The target was a Cthe-2314-like HEPN domain-containing protein from Paracoccus sp. AK26, possibly a single domain of it: MEENDQPYNIFRDQKFWDALGGTEEDDALADFRETDAGAPYMWMLGRIILDFNYAEHQLKALFWGYFSDSFEAGHALTTALGSTTVTAILRDAVKRSGEPQEVLKRIDFAGQAFDICRANRNALAHSMTVERYDDDSSVWIRASRKLDYHQTQMKITLKDMFRVSREVAETARFILALQMRRNMLIRGSNVLPDLPDYYEKPTRLISKDINLANEAKKLGLHPSGE

The starting design was an 86-residue minibinder: GLSDSERKYFKRELIKTTAELLVENLKKFPDLKDRKKFVDDAVNFVYDGFGGDKGEIRRKIEEFMFEYAREHRPEAIEIIKKVFAK

Modelled complex:
């Protein structure tokens, strides 16, 4: 008999699905986000967001490790700074601290990787709707803030969601390894881990800007009507 | 500052990730004394970040190290046993 100490999994809880509208319904009749087919996408989005927040926290902690002995004070001071600003200042601080070039190169890689992860998290988090595209993929749609006929669309598979999540996790581990090594060095430890090995750099999610008025013209339709 | 819930979440993630890094790096120190010191320094690293009880942090690191090693680095199991042996 398997142990029953697993963390609570909301996707295994029928009460969750019942609250969403009695979700033994046909997927064709339900909002894709509320169906069994859509649920893994929503779960992965939550994972990506939370894991990215952790990576951001670790980046700020690494930054403060170059300015202060206090990890808690570093978090307090960096709370108001955007992650792009933190990355730029971190590179300069590492350079000024006299760290070897291989550390600076790893800081540069971490910053680039983190920026791509942020772009992907933002692209997903700012989507207004998620729809089924076919059996193996979904379409994530963001409408223009202007009253025009533009949309940003992304065709996303579950493989894409897992890749983005893995990229965030790898980036967080890479940053933590740099932070841990720096912390041990400051403390005077002579037992230091190696610098982290490089990993495959994250890749931006592909999106299209769709001008619905142009698409309607191609079909001989008026944009506002159909 | 971090809320109590945020601190708990980040502390768990820090401990888990630290344990994974320990497993990946232990083989690079051939001397058992250095492996034990590396683990002790990692416990201090987590403690410096979030406080708490060092004994509990050490126990959780050991737990996650074995969990990670079983799945990804089975050859490290015997090394981990020696590091945490009394």
């Amino acid at each position: 008999m398997e142990e029953n100490d697993q963390p609570y999994n909301i996707f295994r809880d029928q009460k969750f699905w019942d609250a969403l509208g009695g979700t033994e319904e046909d997927d064709a009749l339900a909002d894709f986000r509320e169906t069994d087919a859509g649920a893994p996408y929503m779960w992965m989005l939550g994972r990506i967001i939370l894991d990215f927040n952790y990576a951001e926290h670790q980046l700020k902690a690494l930054f403060w490790g170059y300015f202060s002995d206090s990890f808690e004070a570093g978090h307090a001071l960096t709370t108001a700074l955007g992650s792009t600003t933190v990355t730029a200042i971190l590179r300069d601080a590492v350079k000024r601290s006299g760290e070897p070039q291989e550390v600076l190169k790893r800081i540069d890689f971490a910053g680039q990787a983190f920026d791509i992860c942020r772009a992907n998290r933002n692209a997903l988090a700012h989507s207004m709707t998620v729809e089924r595209y076919d059996d193996d993929s979904s379409v994530w749609i963001r409408a223009s803030r202007k009253l025009d006929y533009h949309q940003t669309q992304m065709k996303i598979t579950l493989k894409d969601m897992f890749r983005v999540s893995r990229e965030v996790a790898e980036t967080a581990r890479f940053i933590l390894a740099l932070q841990m090594r720096r912390n041990m060095l400051i403390r005077g430890s002579n037992v230091l881990p190696d610098l982290p090995d490089y990993y495959e750099k994250p890749t931006r999610l592909i999106s299209k800007d769709i001008n619905l008025a142009n698409e309607a013209k191609k079909l001989g339709l008026h944009p506002s009507g159909e | 500052g971090l809320s109590d819930s945020e601190r708990k979440y980040f502390k768990r993630e820090l401990i888990k990730t630290t344990a994974e890094l320990l497993v990946e790096n232990l083989k690079k120190f051939p001397d058992l004394k250095d492996r034990k010191k590396f683990v002790d320094d990692a416990v201090n690293f987590v403690y410096d970040g979030f406080g708490g009880d060092k004994g509990e942090i050490r126990r959780k690191i050991e737990e996650f190290m074995f969990e990670y090693a079983r799945e990804h680095r089975p050859e490290a199991i015997e090394i981990i046993k020696k590091v945490f042996a009394k």

The site ran from a helical patch around the target's Tyr54 and His57, across a hydrophobic stretch including Leu176, Met180 and Met184, to a loop carrying Val191 and Pro193. The binder met it mainly with its first two helices. All structures and binding outcomes here were computed, not measured. Each variant was compared with the template, the best design up to that point, and every swap is in the binder.

The binder bearing F38Y was predicted to stick to the target less well than the template. Phe38, in helix 2, had rested against the target's Met180, Met184, Val191 and Pro193. The variant could not be placed reliably, but the added hydroxyl may have been awkward to fit among those nonpolar groups.

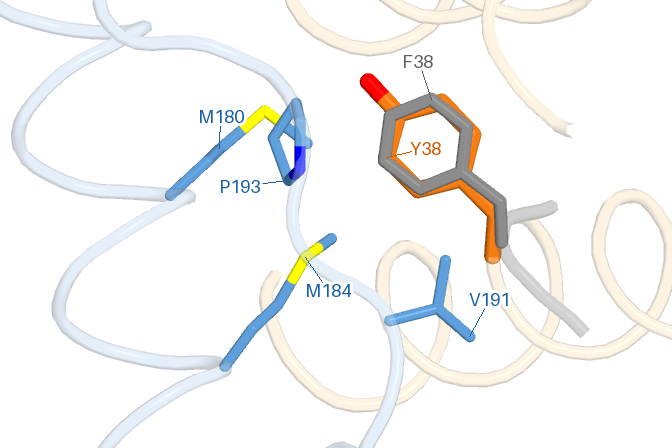
F38Y beside the target's Met180, Met184, Val191 and Pro193, with the old side chain gray, the new one orange and target residues blue. The close-ups each come from a single predicted structure, whose polar contacts are dashed; a bond that most other predictions lack is treated as absent in the text.

K28Y with F29L was far weaker than the template in the prediction. Lys28, at the end of helix 1, had formed a salt bridge with the target's Asp194, while Phe29, in the following loop, covered target Val191 and Leu192. Tyrosine cannot replace that positive charge, though no trustworthy arrangement emerged and either swap could have contributed.

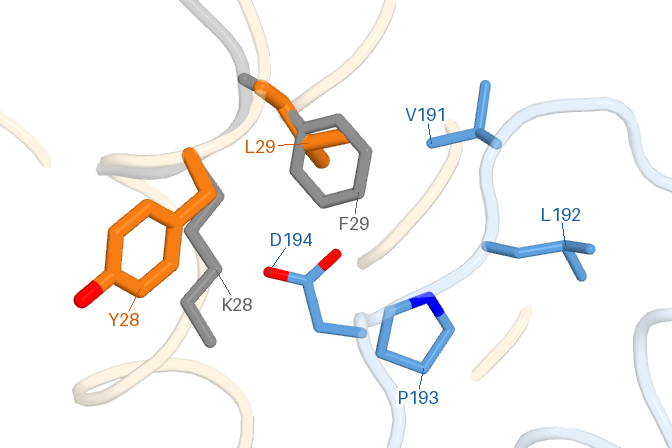
K28Y and F29L, laid onto the template's pose, near target residues Val191 to Asp194.

E20D with K28Y probably left the binder holding the target far less tightly. Glu20, in helix 1, had paired with the target's Arg173. Aspartate keeps the charge but shortens the reach, so both helix 1 salt bridges were at risk. The binding mode was again uncertain, and K28Y, common to both pairs, was a suspect.

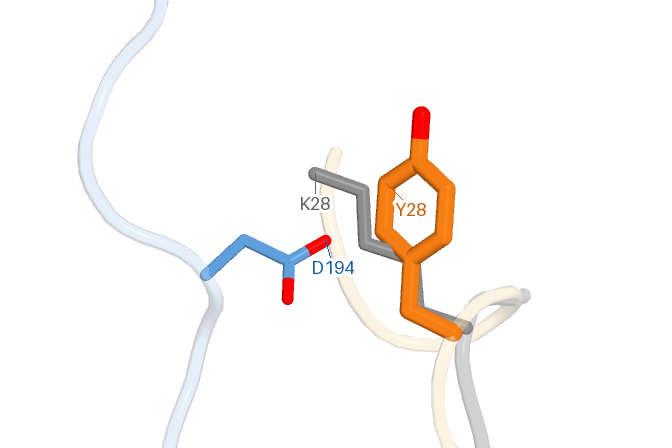
K28Y, laid onto the template's pose, beside the target's Asp194.

The binder bearing L21F and D48E was expected to stick much less well. Leu21, in helix 1, had fitted against target Leu176 and Ala177, and Asp48, in helix 2, had paired with target Arg187. A bulkier ring or a longer acid could have disturbed the fit, but there was no dependable model to inspect.

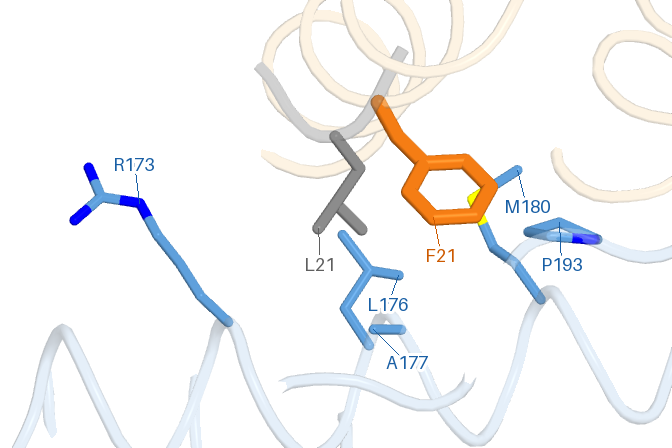
L21F among the target's Arg173, Leu176, Ala177, Met180 and Pro193.

L14F, set against the template, was far stronger in the prediction. Leu14, in helix 1, had touched only the target's Leu176. Phenylalanine kept that contact, reached target Gln58 and made a backbone hydrogen bond with target Tyr54. In helix 2, Asn44 now met target Arg187, and Asp48 hydrogen-bonded to target Asn183. The larger ring seemed to fill spare room between target helices, and this variant became the template.

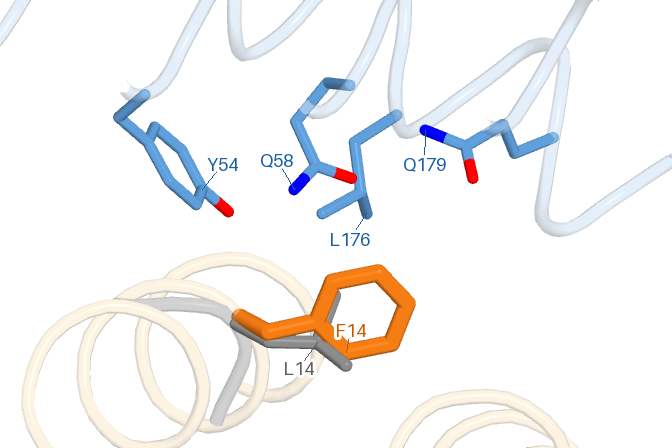
L14F with the target's Tyr54, Gln58, Leu176 and Gln179.

F10L with E13I probably loosened binding greatly. In helix 1, Phe10 had lain against target Asn53, Tyr54 and His57, and Glu13 against Tyr54. No convincing complex was found. Losing the flat ring beside two aromatic target residues was a plausible cause, though the swaps could not be separated.

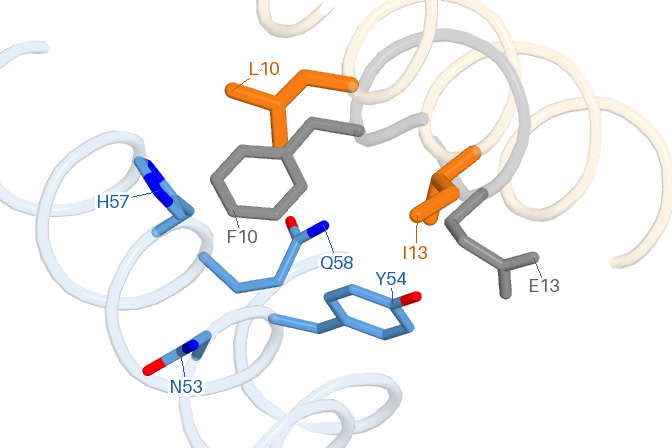
F10L and E13I facing the target's Asn53, Tyr54, His57 and Gln58.

The binder bearing F10Y was predicted to stick less well. Tyr10 still met target Tyr54 and His57 but lost Asn53. Binder Glu13 gained a backbone hydrogen bond with Tyr54, while hydrogen bonds from binder Tyr9 to target Asp51 and from binder Asn25 to the target's Asp194 backbone disappeared. Even one extra hydroxyl apparently changed how helix 1 sat.

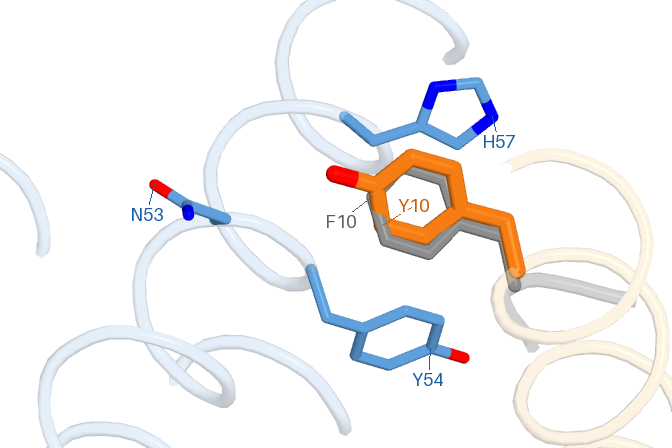
F10Y against the target's Asn53, Tyr54 and His57.

F10Q with F29Y came out weaker than the template in the model. Gln10 retained only target Tyr54, and Tyr29 only target Val191. Binder Asp34 also lost Val191, although binder Glu6 gained a hydrogen bond to target Asn53. Neither swap could be blamed alone, but the pattern suggested that position 10 suited phenylalanine's broad, nonpolar face.

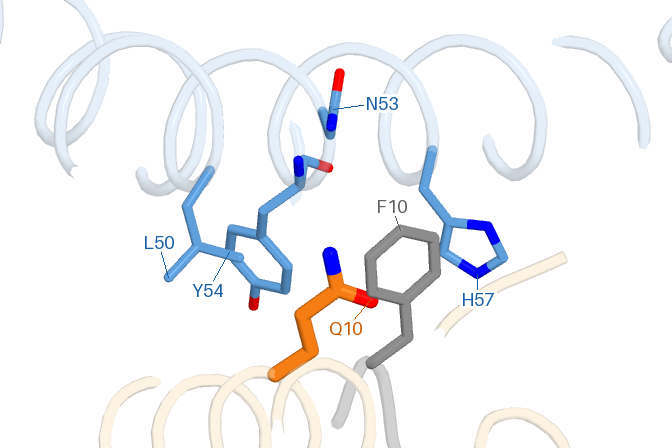
F10Q near the target's Leu50, Asn53, Tyr54 and His57.

T18N probably left the binder gripping far less tightly. Thr18, in helix 1, had only grazed target Leu176 and Met180, and the variant had no reliable placement. Such light contact did not explain the drop, though a polar amide may have been unwelcome beside those hydrophobic side chains.

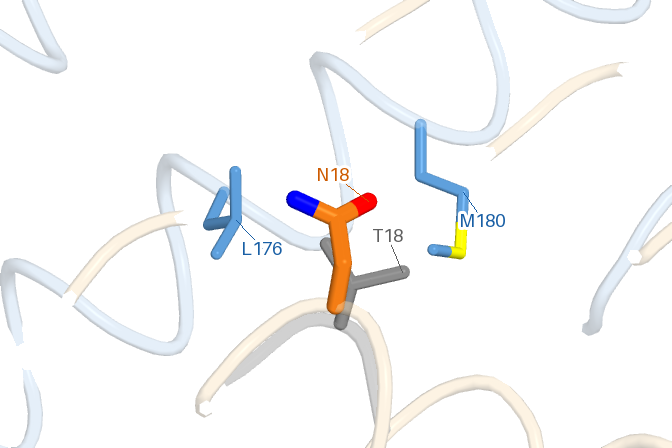
T18N next to the target's Leu176 and Met180.

The binder bearing F38E was expected to stick far less well. In this template, Phe38 had covered target Met184, Val191 and Pro193. The new interface could not be modelled with confidence, but burying a carboxylate in such a greasy pocket would cost it its water with little in return.

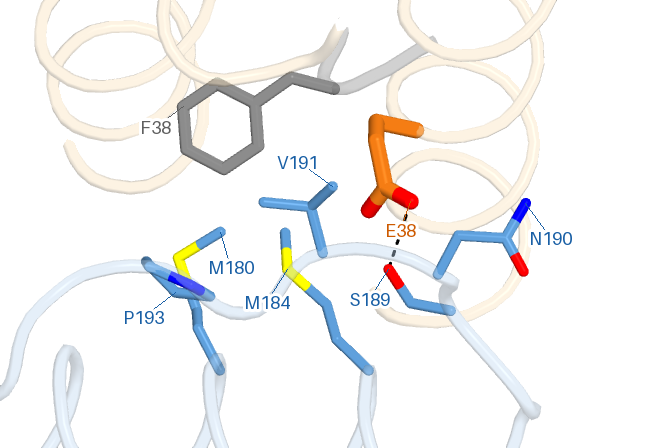
F38E with the target's Met180, Met184, Ser189, Asn190, Val191 and Pro193.

A42G with Y68R was stronger than the template by prediction. Gly42, in helix 2, merely brushed target Met184, as alanine had. Tyr68, in helix 3, had made no stable target contact, and Arg68 sat near the like-charged target Arg173. These contacts did not account for the gain, but both swaps entered the template.

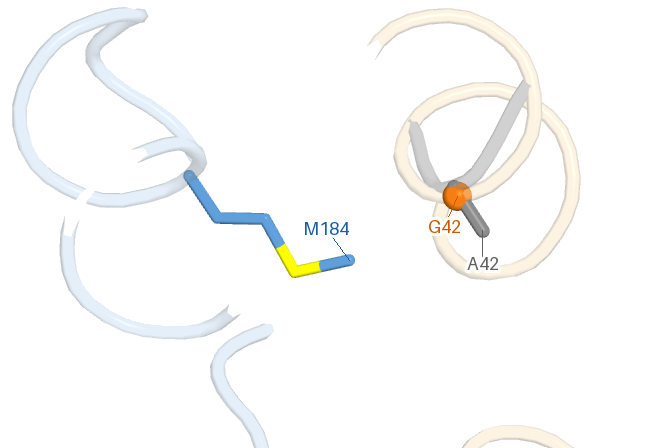
A42G beside the target's Met184.

D34V with F50W probably tightened binding. In helix 2, Val34 met target Val191 as aspartate had, now pairing one nonpolar side chain with another. Trp50 reached target His57, which Phe50 no longer touched consistently in the template. Binder Lys37 lost its contact with Val191. Either swap may have helped, and both were carried forward.

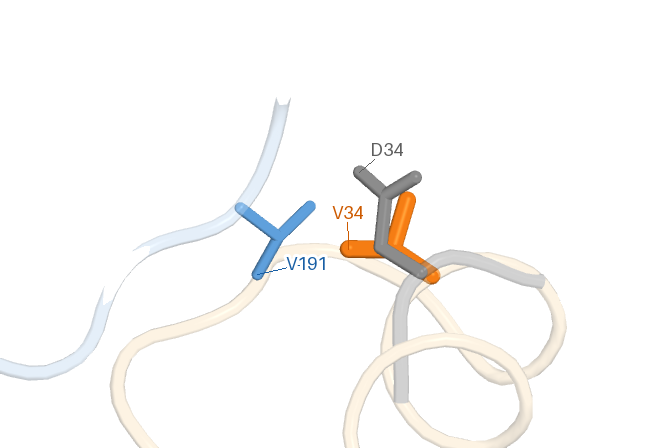
D34V against the target's Val191.

The binder bearing E24L and W50D was predicted to stick much less well. Glu24, in helix 1, had skimmed target Arg173 and Trp50 had leaned on target His57, but neither replacement made steady contact. Binder Leu2 and Phe10 also lost His57, with Phe10 picking up target Leu50, and binder Phe14 lost target Gln58. The large ring may have braced this end of the interface, although E24L could have contributed.

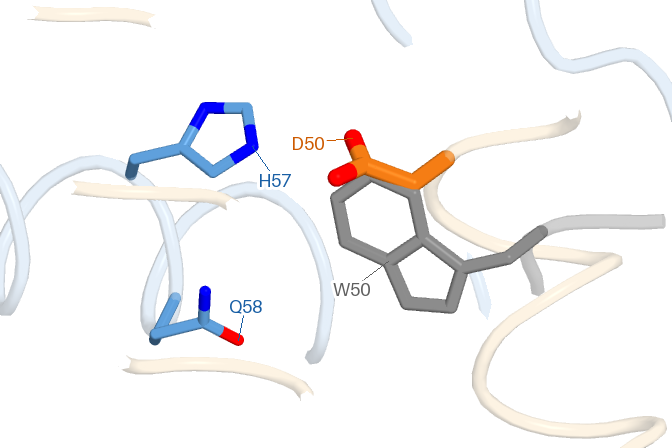
W50D near the target's His57 and Gln58.

F29L alone was roughly equivalent to the template in the prediction and was not kept. Leu29 scarcely reached target Val191, where phenylalanine had rested, and binder Val34 lost that contact too. This edge appeared forgiving, which pointed further toward K28Y in the earlier pair, albeit on a different template.

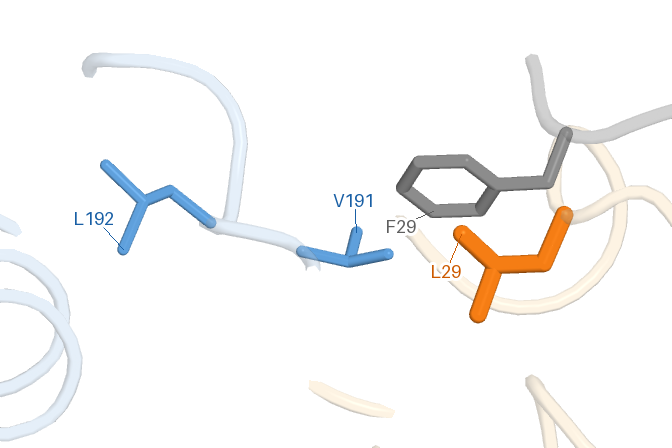
F29L beside the target's Val191 and Leu192.

F29Y with R68V probably left binding about as tight, and the template stood. Tyr29 kept target Val191 and added a hydrogen bond to the target's Leu192 backbone. Val68 made no stable contact, removing the like charge near target Arg173. Binder Glu24 now paired with that arginine, and binder Phe38 touched target Met180, yet these additions brought no clear predicted benefit.

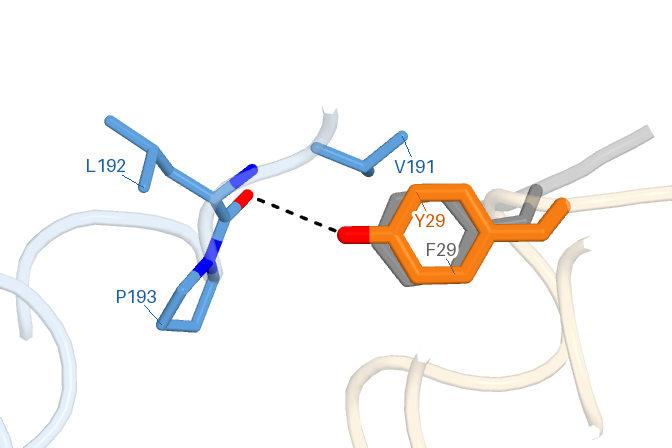
F29Y with the target's Val191, Leu192 and Pro193.

The binder bearing K37D and F38H was expected to stick about as well as the template, and was not adopted. Lys37, in helix 2, had no steady partner, and Asp37 just grazed target Asn190. His38 kept target Met184 and Pro193 but lost Val191. A compact, largely neutral ring perhaps fitted where the longer tyrosine and charged glutamate had not, though K37D might have masked a cost.

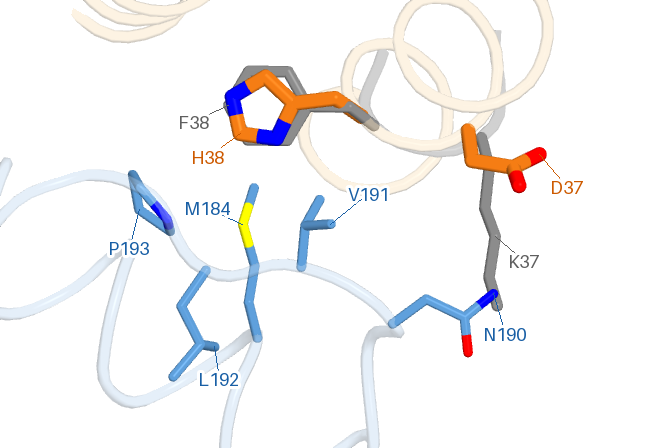
F38H and K37D near the target's Met184 and Asn190 to Pro193.

The best design overall carried L14F, D34V, A42G, F50W and Y68R. It had a confidently modelled interface and was predicted to bind far better than the start: GLSDSERKYFKREFIKTTAELLVENLKKFPDLKVRKKFVDDGVNFVYDGWGGDKGEIRRKIEEFMFERAREHRPEAIEIIKKVFAK

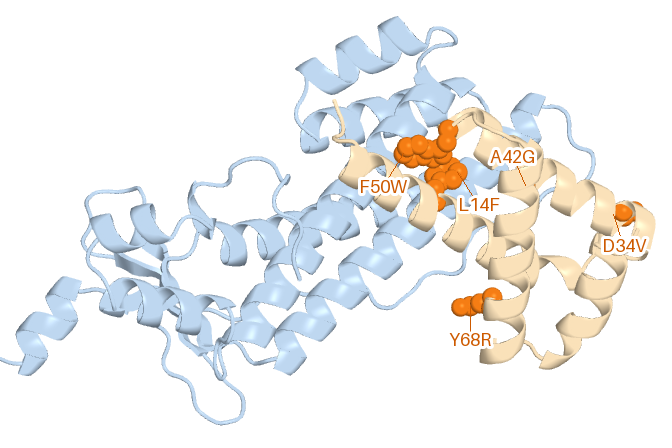
The whole final complex, with the target pale blue, the binder pale orange and side chains that differ from the start as orange spheres.

For this target, the predictions favored a binder with aromatic side chains around the target's Tyr54, His57 and Gln58: phenylalanine at 14, the clearest single gain, phenylalanine at 10, and probably tryptophan at 50. Binder Thr17, Leu21 and Phe45 covered the hydrophobic middle around target Leu176. Toward the target's loop, position 38 suited a compact, uncharged ring, while 34 accepted valine and 29 tolerated leucine or tyrosine.

The favored design also kept Glu20, Lys28 and Asp48 opposite the target's Arg173, Asp194 and Arg187, although none was tested alone. The swaps to avoid on predicted grounds were tyrosine at 10, asparagine at 18, and tyrosine or glutamate at 38. Replacing Lys28, enlarging Leu21 or putting an acid at 50 also looked risky, on the weaker evidence of paired swaps.